Scientist: The target is NAD(P)H-quinone oxidoreductase subunit I, with this sequence: MSKIKGAIVVDEARCKGCNLCVTACPTHTLALTTGEVNHKGYAFCRDVAGACIGCASCAIVCPDGCITVYRKKMD

The starting design is an 81-residue minibinder: SLRRRIRRMIKRNSAIIKRRFGASDRPILARLFRLSSSRYLIILEFVNDNGALLTRIFTVNEPKYVARKIRGFIRWIEENQ

Structure prediction before any mutation:
Amino acid sequence: MSKIKGAIVVDEARCKGCNLCVTACPTHTLALTTGEVNHKGYAFCRDVAGACIGCASCAIVCPDGCITVYRKKMD
Amino acid sequence: SLRRRIRRMIKRNSAIIKRRFGASDRPILARLFRLSSSRYLIILEFVNDNGALLTRIFTVNEPKYVARKIRGFIRWIEENQ
């Protein structure tokens, strides 16, 4: 049975808190920060649930190109 | 072009991978998809010695970000062999 593990890395400094990545995430892994902002004053996207499957929907929708997706598939 | 620049960098970094991972001649595969007039989706793939498919997926709007992403992928491959 195949195993897939995904992860995302967010460029927090470039994120403007538009929430598109959170809406796009099918496993609800992502959320915007609360009570924390980057150096420009924006809330930013973060992995909060550890449930990423590596689908890359978040990277595709991000208008600022802030998200890199890693995926490892093992048989 | 951006595609040609990516392919050149992959060829150079494949020699590094071969040196670090033995006599393997498995290249890093790169696929490019145009998302808009100014955005590309790039998918990097490598099958490691354990048979795992390692993938890095990102978008770029300027060619200068591509080289750093390839080098980061090589580092990740080294950590996950």

Where do they meet?

Colleague: Every structure and outcome here is a computed prediction, with no binding measured. The binder's third strand pairs with a target strand through backbone hydrogen bonds to target Val69, Arg71 and Lys73. Its second helix reaches target Thr68, Tyr70 and Lys72, and its second strand meets target Ile60 and Cys62.

Scientist: Taking that binder as the baseline, what does Ala52Val + Leu54Lys + Ile57Val do?

Colleague: The mutant ranks far worse. These third-strand positions originally touch target Lys72, Met74, Ala56 and Val69. No reliable pose emerges, so it is only an inference that the new lysine repels target Lys72, against which the leucine rests.

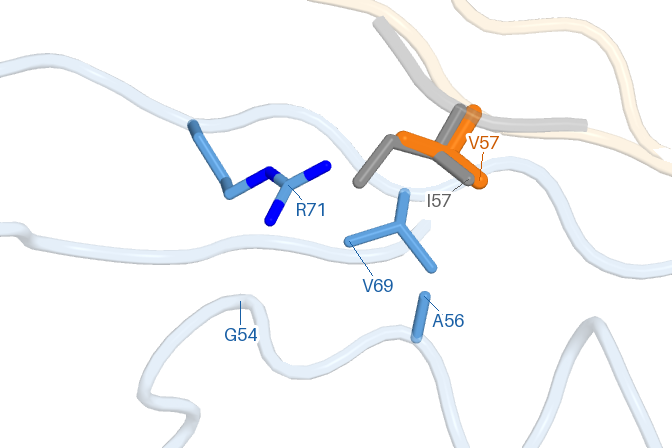
Binder Ile57Val near target Ala56, Val69 and Arg71, with the old side chain gray, the new one orange and target residues blue. Only one of the repeated predictions is pictured each time, with dashes for its possible hydrogen bonds; the text counts only contacts that most of the models share.

Scientist: And Phe58Ile + Trp76Val?

Colleague: Predicted binding is greatly reduced. In the baseline, the phenylalanine lies against target Thr68 and the second-helix tryptophan against target Tyr70. Smaller side chains may cover that surface poorly, but the mutant cannot be placed with confidence.

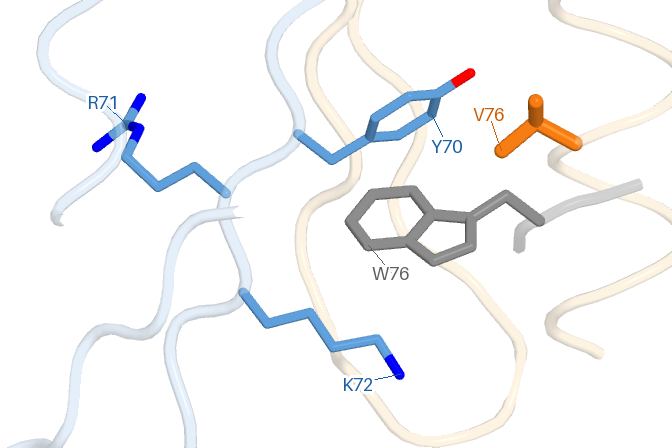
Binder Trp76Val beside target Tyr70, Arg71 and Lys72.

Scientist: What about Leu53Glu + Arg68Lys?

Colleague: Predicted binding is essentially unchanged, and the baseline stays. The glutamate keeps the backbone hydrogen bond to target Lys73 and also leans against that residue. Binder position 68 has no lasting target contact with either side chain.

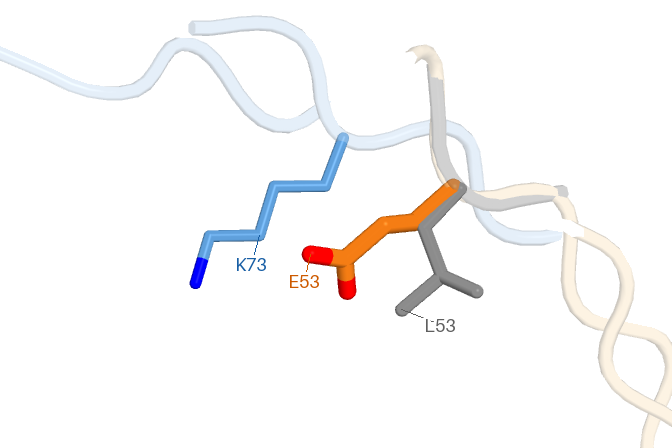
Binder Leu53Glu beside target Lys73.

Scientist: How does Leu35Arg + Leu41Pro + Asn80Asp fare?

Colleague: It is predicted to be highly damaging. Originally, binder Leu41 sits against target Ile60, which binder Leu35 grazes, and the asparagine hydrogen-bonds to target Lys72. The new pose is uncertain; proline, lacking a backbone NH, may disrupt the binder's second strand.

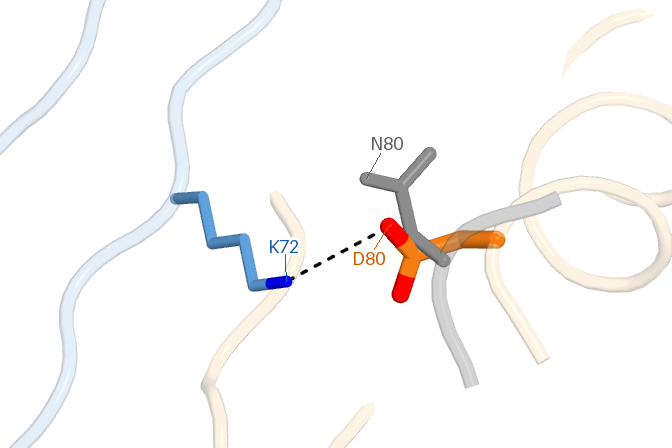
Binder Asn80Asp near target Lys72.

Scientist: And Leu54Ala + Thr55Met?

Colleague: The modelled interface deteriorates sharply. Methionine preserves threonine's contacts with target Arg71, but alanine only brushes target Lys72, which also loses its contacts with binder Ala52 and Asn80. That suggests the leucine helps support this end of the site.

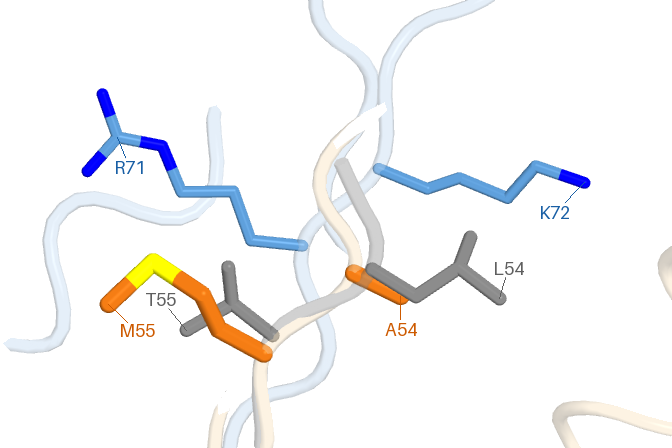
Binder Leu54Ala + Thr55Met beside target Arg71 and Lys72.

Scientist: What happens with Arg26Glu + Leu53Pro?

Colleague: Predicted affinity decreases steeply. Binder loop position 26 has no stable target contact either way. Proline touches target Lys73 but cannot donate a backbone hydrogen bond, and the lost pairing probably outweighs new contacts with target Ala59, Ile60 and Arg71.

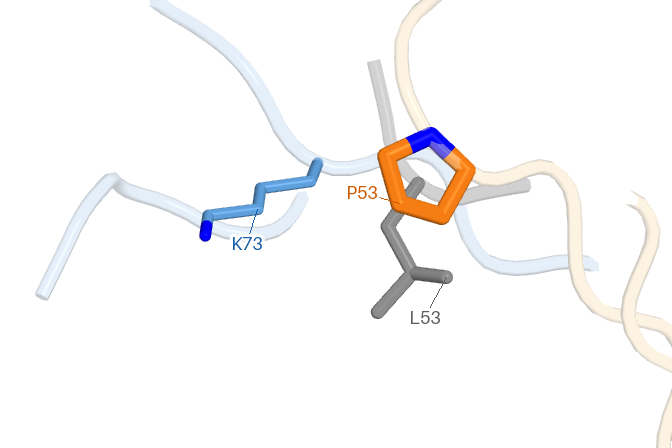
Binder Leu53Pro beside target Lys73.

Scientist: And Arg5Glu + Leu54Met + Arg56Ala?

Colleague: The modelled interface improves greatly, and this becomes the baseline. Binder position 5, in the first helix, stays out of the interface, and methionine takes over leucine's contact with target Lys72. Alanine still touches target Tyr70, giving up arginine's hydrogen bond to it and contact with target Thr68.

In the binder's second helix, Arg68 gains a salt bridge to target Asp11, while Lys69 and Gly72 gain hydrogen bonds to target Gly65 and Tyr70, respectively. Binder Asn80 loses a hydrogen bond to target Lys72. Removing the bulky Arg56 may let the helix settle closer, though no mutation is tested alone.

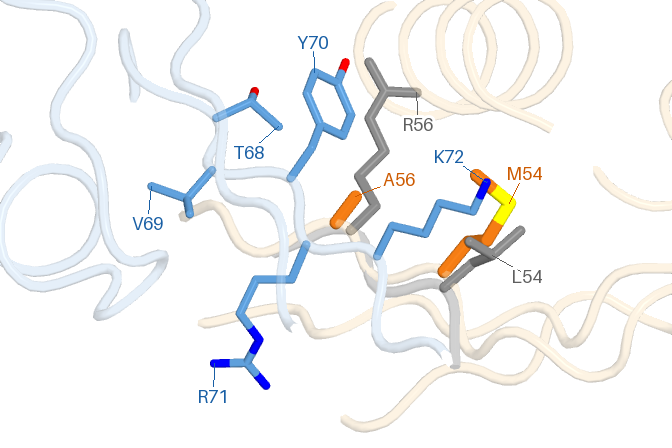
Binder Leu54Met + Arg56Ala along target Thr68 to Lys72.

Scientist: What does Ile57His + Phe58Pro + Phe73Tyr do?

Colleague: It ranks far worse. The original residues touch target Ala56, Thr68 and Tyr70, respectively, and the isoleucine pairs with the backbone of target Val69. Proline plausibly distorts the pairing strand, but there is no trustworthy pose to inspect.

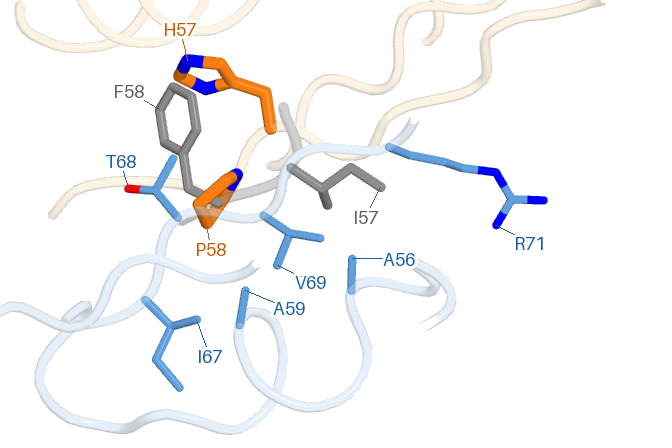
Binder Ile57His + Phe58Pro near target Ala56, Thr68 and Val69.

Scientist: How about Ala56Thr + Gly72Glu?

Colleague: The pair is predicted to be tolerated, without displacing the baseline. Threonine stays against target Tyr70 and adds a hydrogen bond to the backbone of target Val69. Glutamate loses glycine's backbone bond to target Tyr70, and helix contacts with target Asp11, Arg14 and Gly65 disappear. Gain and losses may cancel.

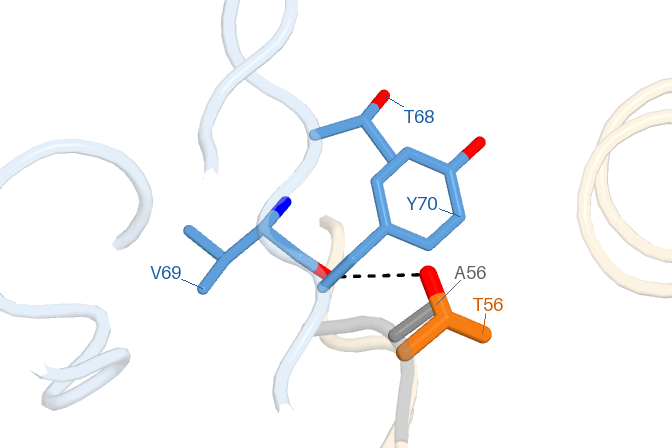
Binder Ala56Thr beside target Thr68, Val69 and Tyr70.

Scientist: And Ile57Lys + Trp76Phe?

Colleague: It ranks about the same, so the baseline holds. Lysine keeps the backbone bond to target Val69 and contact with target Ala56, presumably through its hydrocarbon stem. Phenylalanine covers target Tyr70, Arg71 and Lys72 as tryptophan does, and also reaches target Ala7.

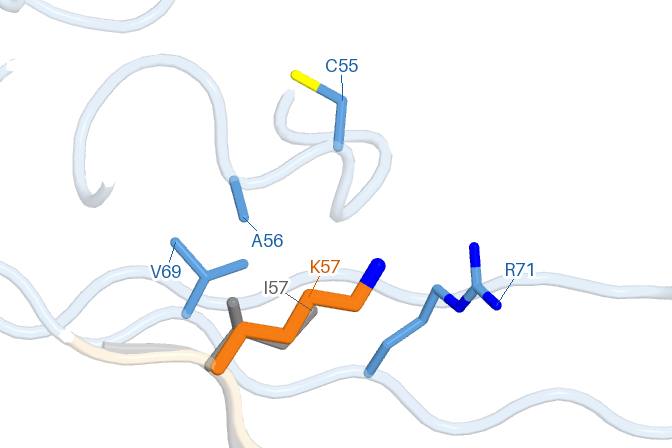
Binder Ile57Lys near target Ala56, Val69 and Arg71.

Scientist: What comes of Ala52Tyr + Gly72Ile + Asn80Asp?

Colleague: Predicted binding is reduced. Tyrosine keeps alanine's contacts, and aspartate trades hydrogen bonds to target Lys5 and Lys72 for a salt bridge with the latter. Isoleucine loses glycine's bond to target Tyr70, and binder Lys69 releases target Gly65, perhaps because added bulk displaces the helix.

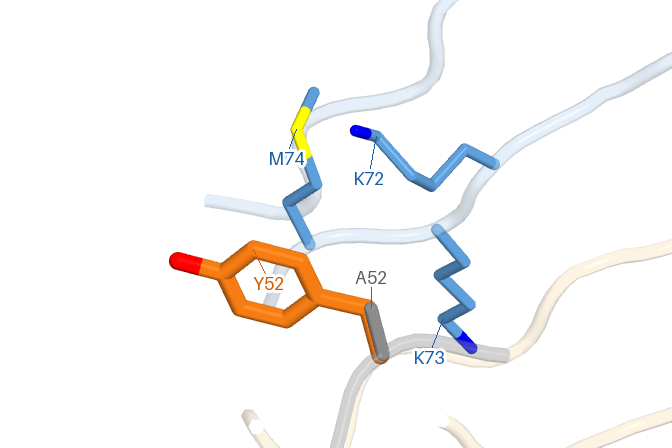
Binder Ala52Tyr beside target Lys72, Lys73 and Met74.

Scientist: And Lys69Val + Phe73Arg?

Colleague: The modelled interface deteriorates badly, and the pose shifts. Valine cannot make lysine's hydrogen bonds to target Gly65 and Thr68. Arginine abandons the ring's contact with target Tyr70 and merely grazes target Val9. Both changes probably loosen the second helix from the target.

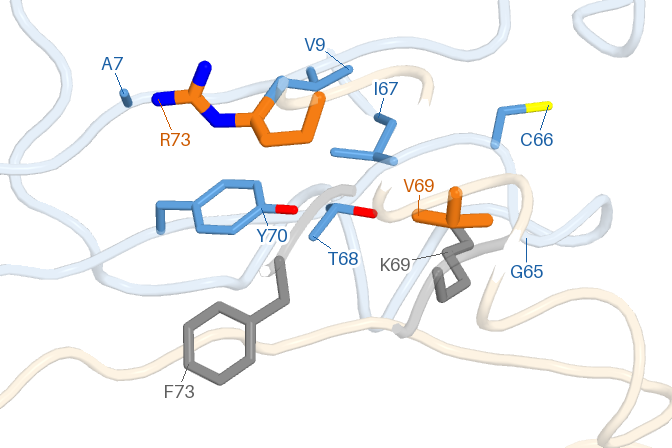
Binder Lys69Val + Phe73Arg near target Val9, Gly65, Thr68 and Tyr70.

Scientist: What about Leu41Glu + Leu53Ile?

Colleague: Predicted binding is about unchanged, and neither mutation is kept. Glutamate still rests against target Ile60, and isoleucine maintains the backbone pairing with target Lys73, so neither contact seems to require leucine.

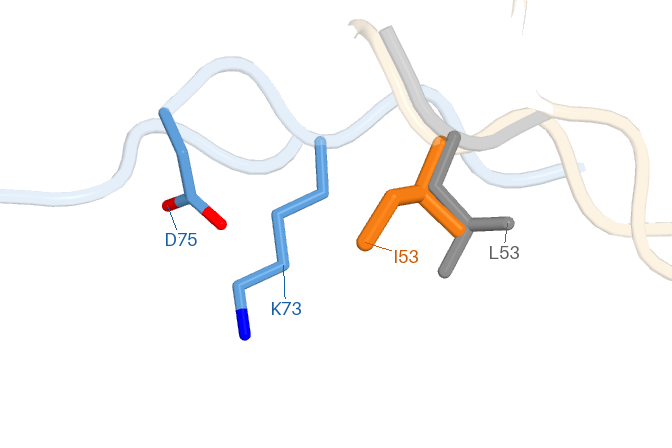
Binder Leu53Ile near target Lys73 and Asp75.

Scientist: And Leu44Ile + Leu53Lys?

Colleague: Predicted affinity increases, making this the baseline. Binder position 44, in the second strand, has no persistent target contact before or after, and lysine keeps the same backbone bond to target Lys73. The contacts don't explain the gain.

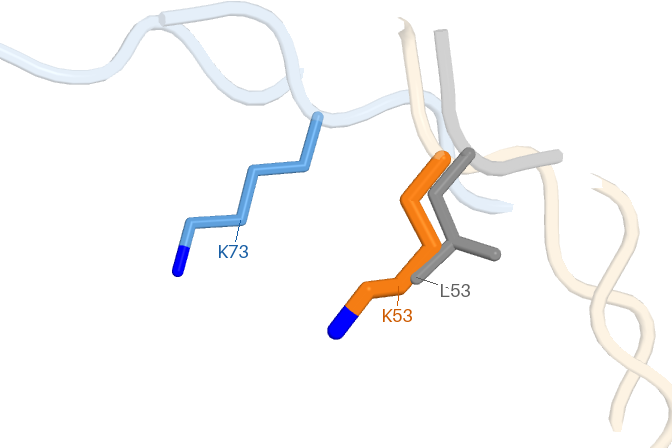
Binder Leu53Lys beside target Lys73.

Scientist: How does Asn61Asp + Trp76Phe + Gln81Glu compare?

Colleague: It ranks worse, although the loop aspartate forms a salt bridge with target Arg14. Phenylalanine retains tryptophan's partners and adds target Ala7. The binder's terminal residue loses a faint contact with target Lys72, and the backbone bond to target Tyr70 passes from binder Gly72 to Lys69. No clear cause stands out.

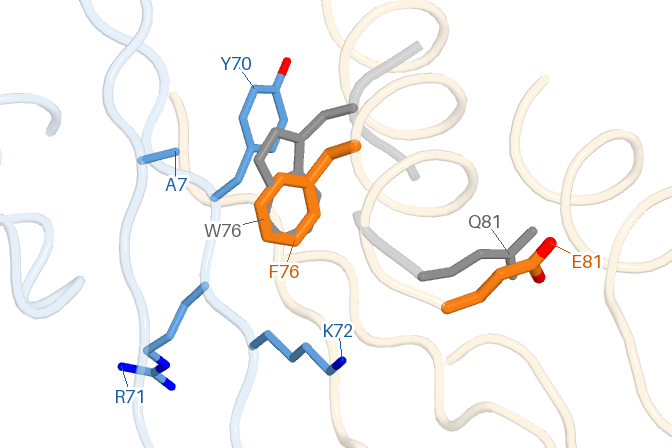
Binder Trp76Phe + Gln81Glu near target Ala7, Tyr70 and Lys72.

Scientist: And Ala56Val + Arg68Glu + Asn80Tyr?

Colleague: Predicted affinity decreases. Valine still touches target Tyr70, but the charge reversal removes the salt bridge to target Asp11, and tyrosine loses asparagine's hydrogen bonds to target Lys5 and Lys72. Those polar losses are the likely cost.

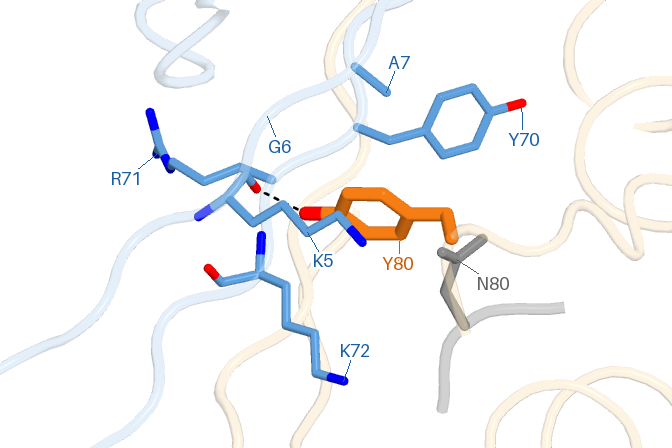
Binder Asn80Tyr near target Lys5, Tyr70 and Lys72.

Scientist: What does Lys53Asn + Thr55Trp + Phe58Asn do?

Colleague: It is predicted to be very damaging. Yet backbone pairing survives, tryptophan lies against target Arg71, and binder Asn58 touches and hydrogen-bonds to target Thr68. The contacts leave this unexplained, though asparagine generally favors strands less than phenylalanine does.

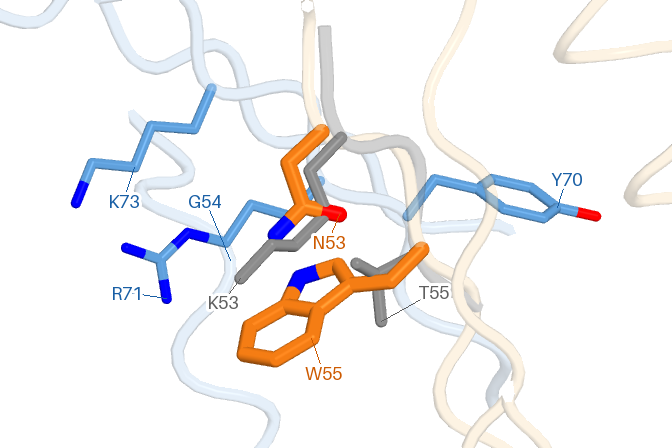
Binder Lys53Asn + Thr55Trp beside target Arg71 and Lys73.

Scientist: How about Met54Ile + Lys69Gln?

Colleague: The modelled interface deteriorates. Isoleucine only skims target Lys72, and glutamine keeps the hydrogen bond to target Thr68 but loses the one to target Gly65. Both may lack the reach. Binder Trp76 also exchanges target Arg71 and Lys72 for Ala7, and binder Asn80 releases target Lys5.

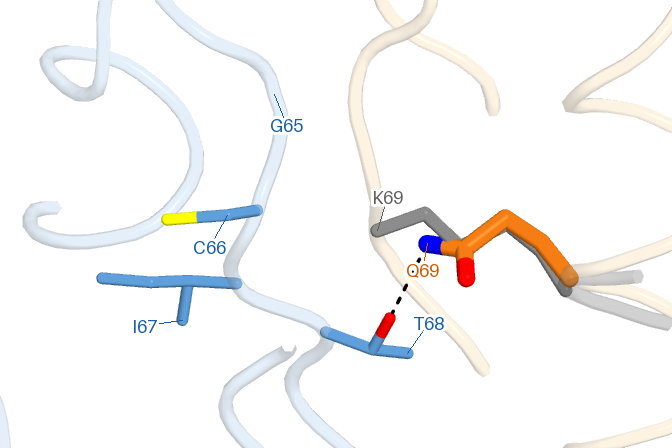
Binder Lys69Gln near target Gly65 and Thr68.

Scientist: And Arg39Lys + Asn48Glu + Phe58Ile?

Colleague: Predicted binding is sharply reduced. On the second strand, lysine keeps arginine's hydrogen bonds to the backbone of target Ile60 and Cys62 but loses target Pro63, while binder position 48 still just grazes target Lys72. Isoleucine scarcely reaches target Thr68, which also loses its bond to binder Lys69, and binder Leu41 leaves target Ile60. The phenylalanine ring may help organize this region.

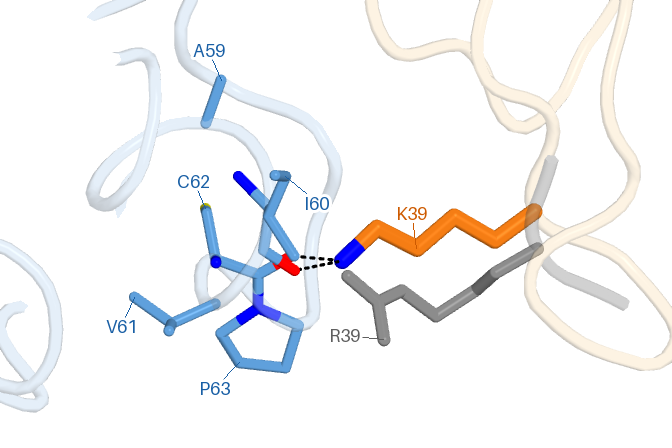
Binder Arg39Lys near target Ile60, Cys62 and Pro63.

Scientist: Which design ranks best overall?

Colleague: The one carrying Arg5Glu + Leu44Ile + Leu53Lys + Leu54Met + Arg56Ala, which ranks far better than the start: SLRREIRRMIKRNSAIIKRRFGASDRPILARLFRLSSSRYLIIIEFVNDNGAKMTAIFTVNEPKYVARKIRGFIRWIEENQ

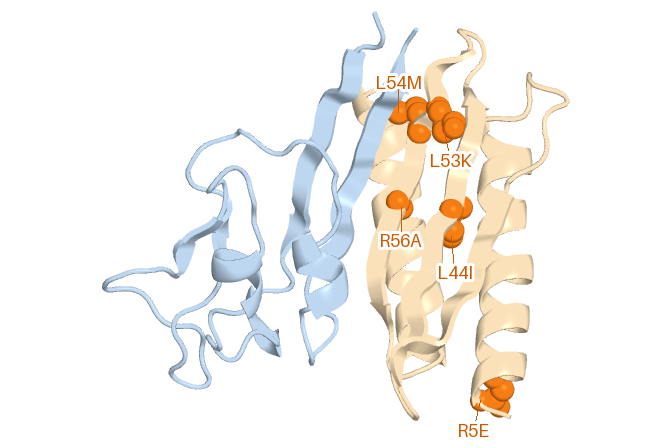
The whole final complex, with the target pale blue, the binder pale orange and side chains that differ from the start as orange spheres.

Scientist: So what does this target want from a binder?

Colleague: The predictions favor an intact strand pairing through binder positions 53, 55 and 57. Side-chain preferences are inferences, since the mutations come in groups. On that strand, the favored residues are methionine or leucine at 54 against target Lys72, something small at 56 against target Tyr70, and phenylalanine at 58 against target Thr68. Binder position 53 accepts varied side chains, with lysine in the best design, and 57 takes isoleucine or lysine.

On the binder's second helix, they favor Arg68 for target Asp11, Lys69 for target Gly65 and Thr68, Gly72 and aromatic rings at 73 and 76 around target Tyr70, and Asn80 for target Lys5 and Lys72. Binder Arg39 adds hydrogen bonds to the backbone of target Ile60 and Cys62.

The predictions argue against proline in the binder's strands, bulky replacements for its Thr55, shortening its Lys69, and giving up its Phe58 or Asn80.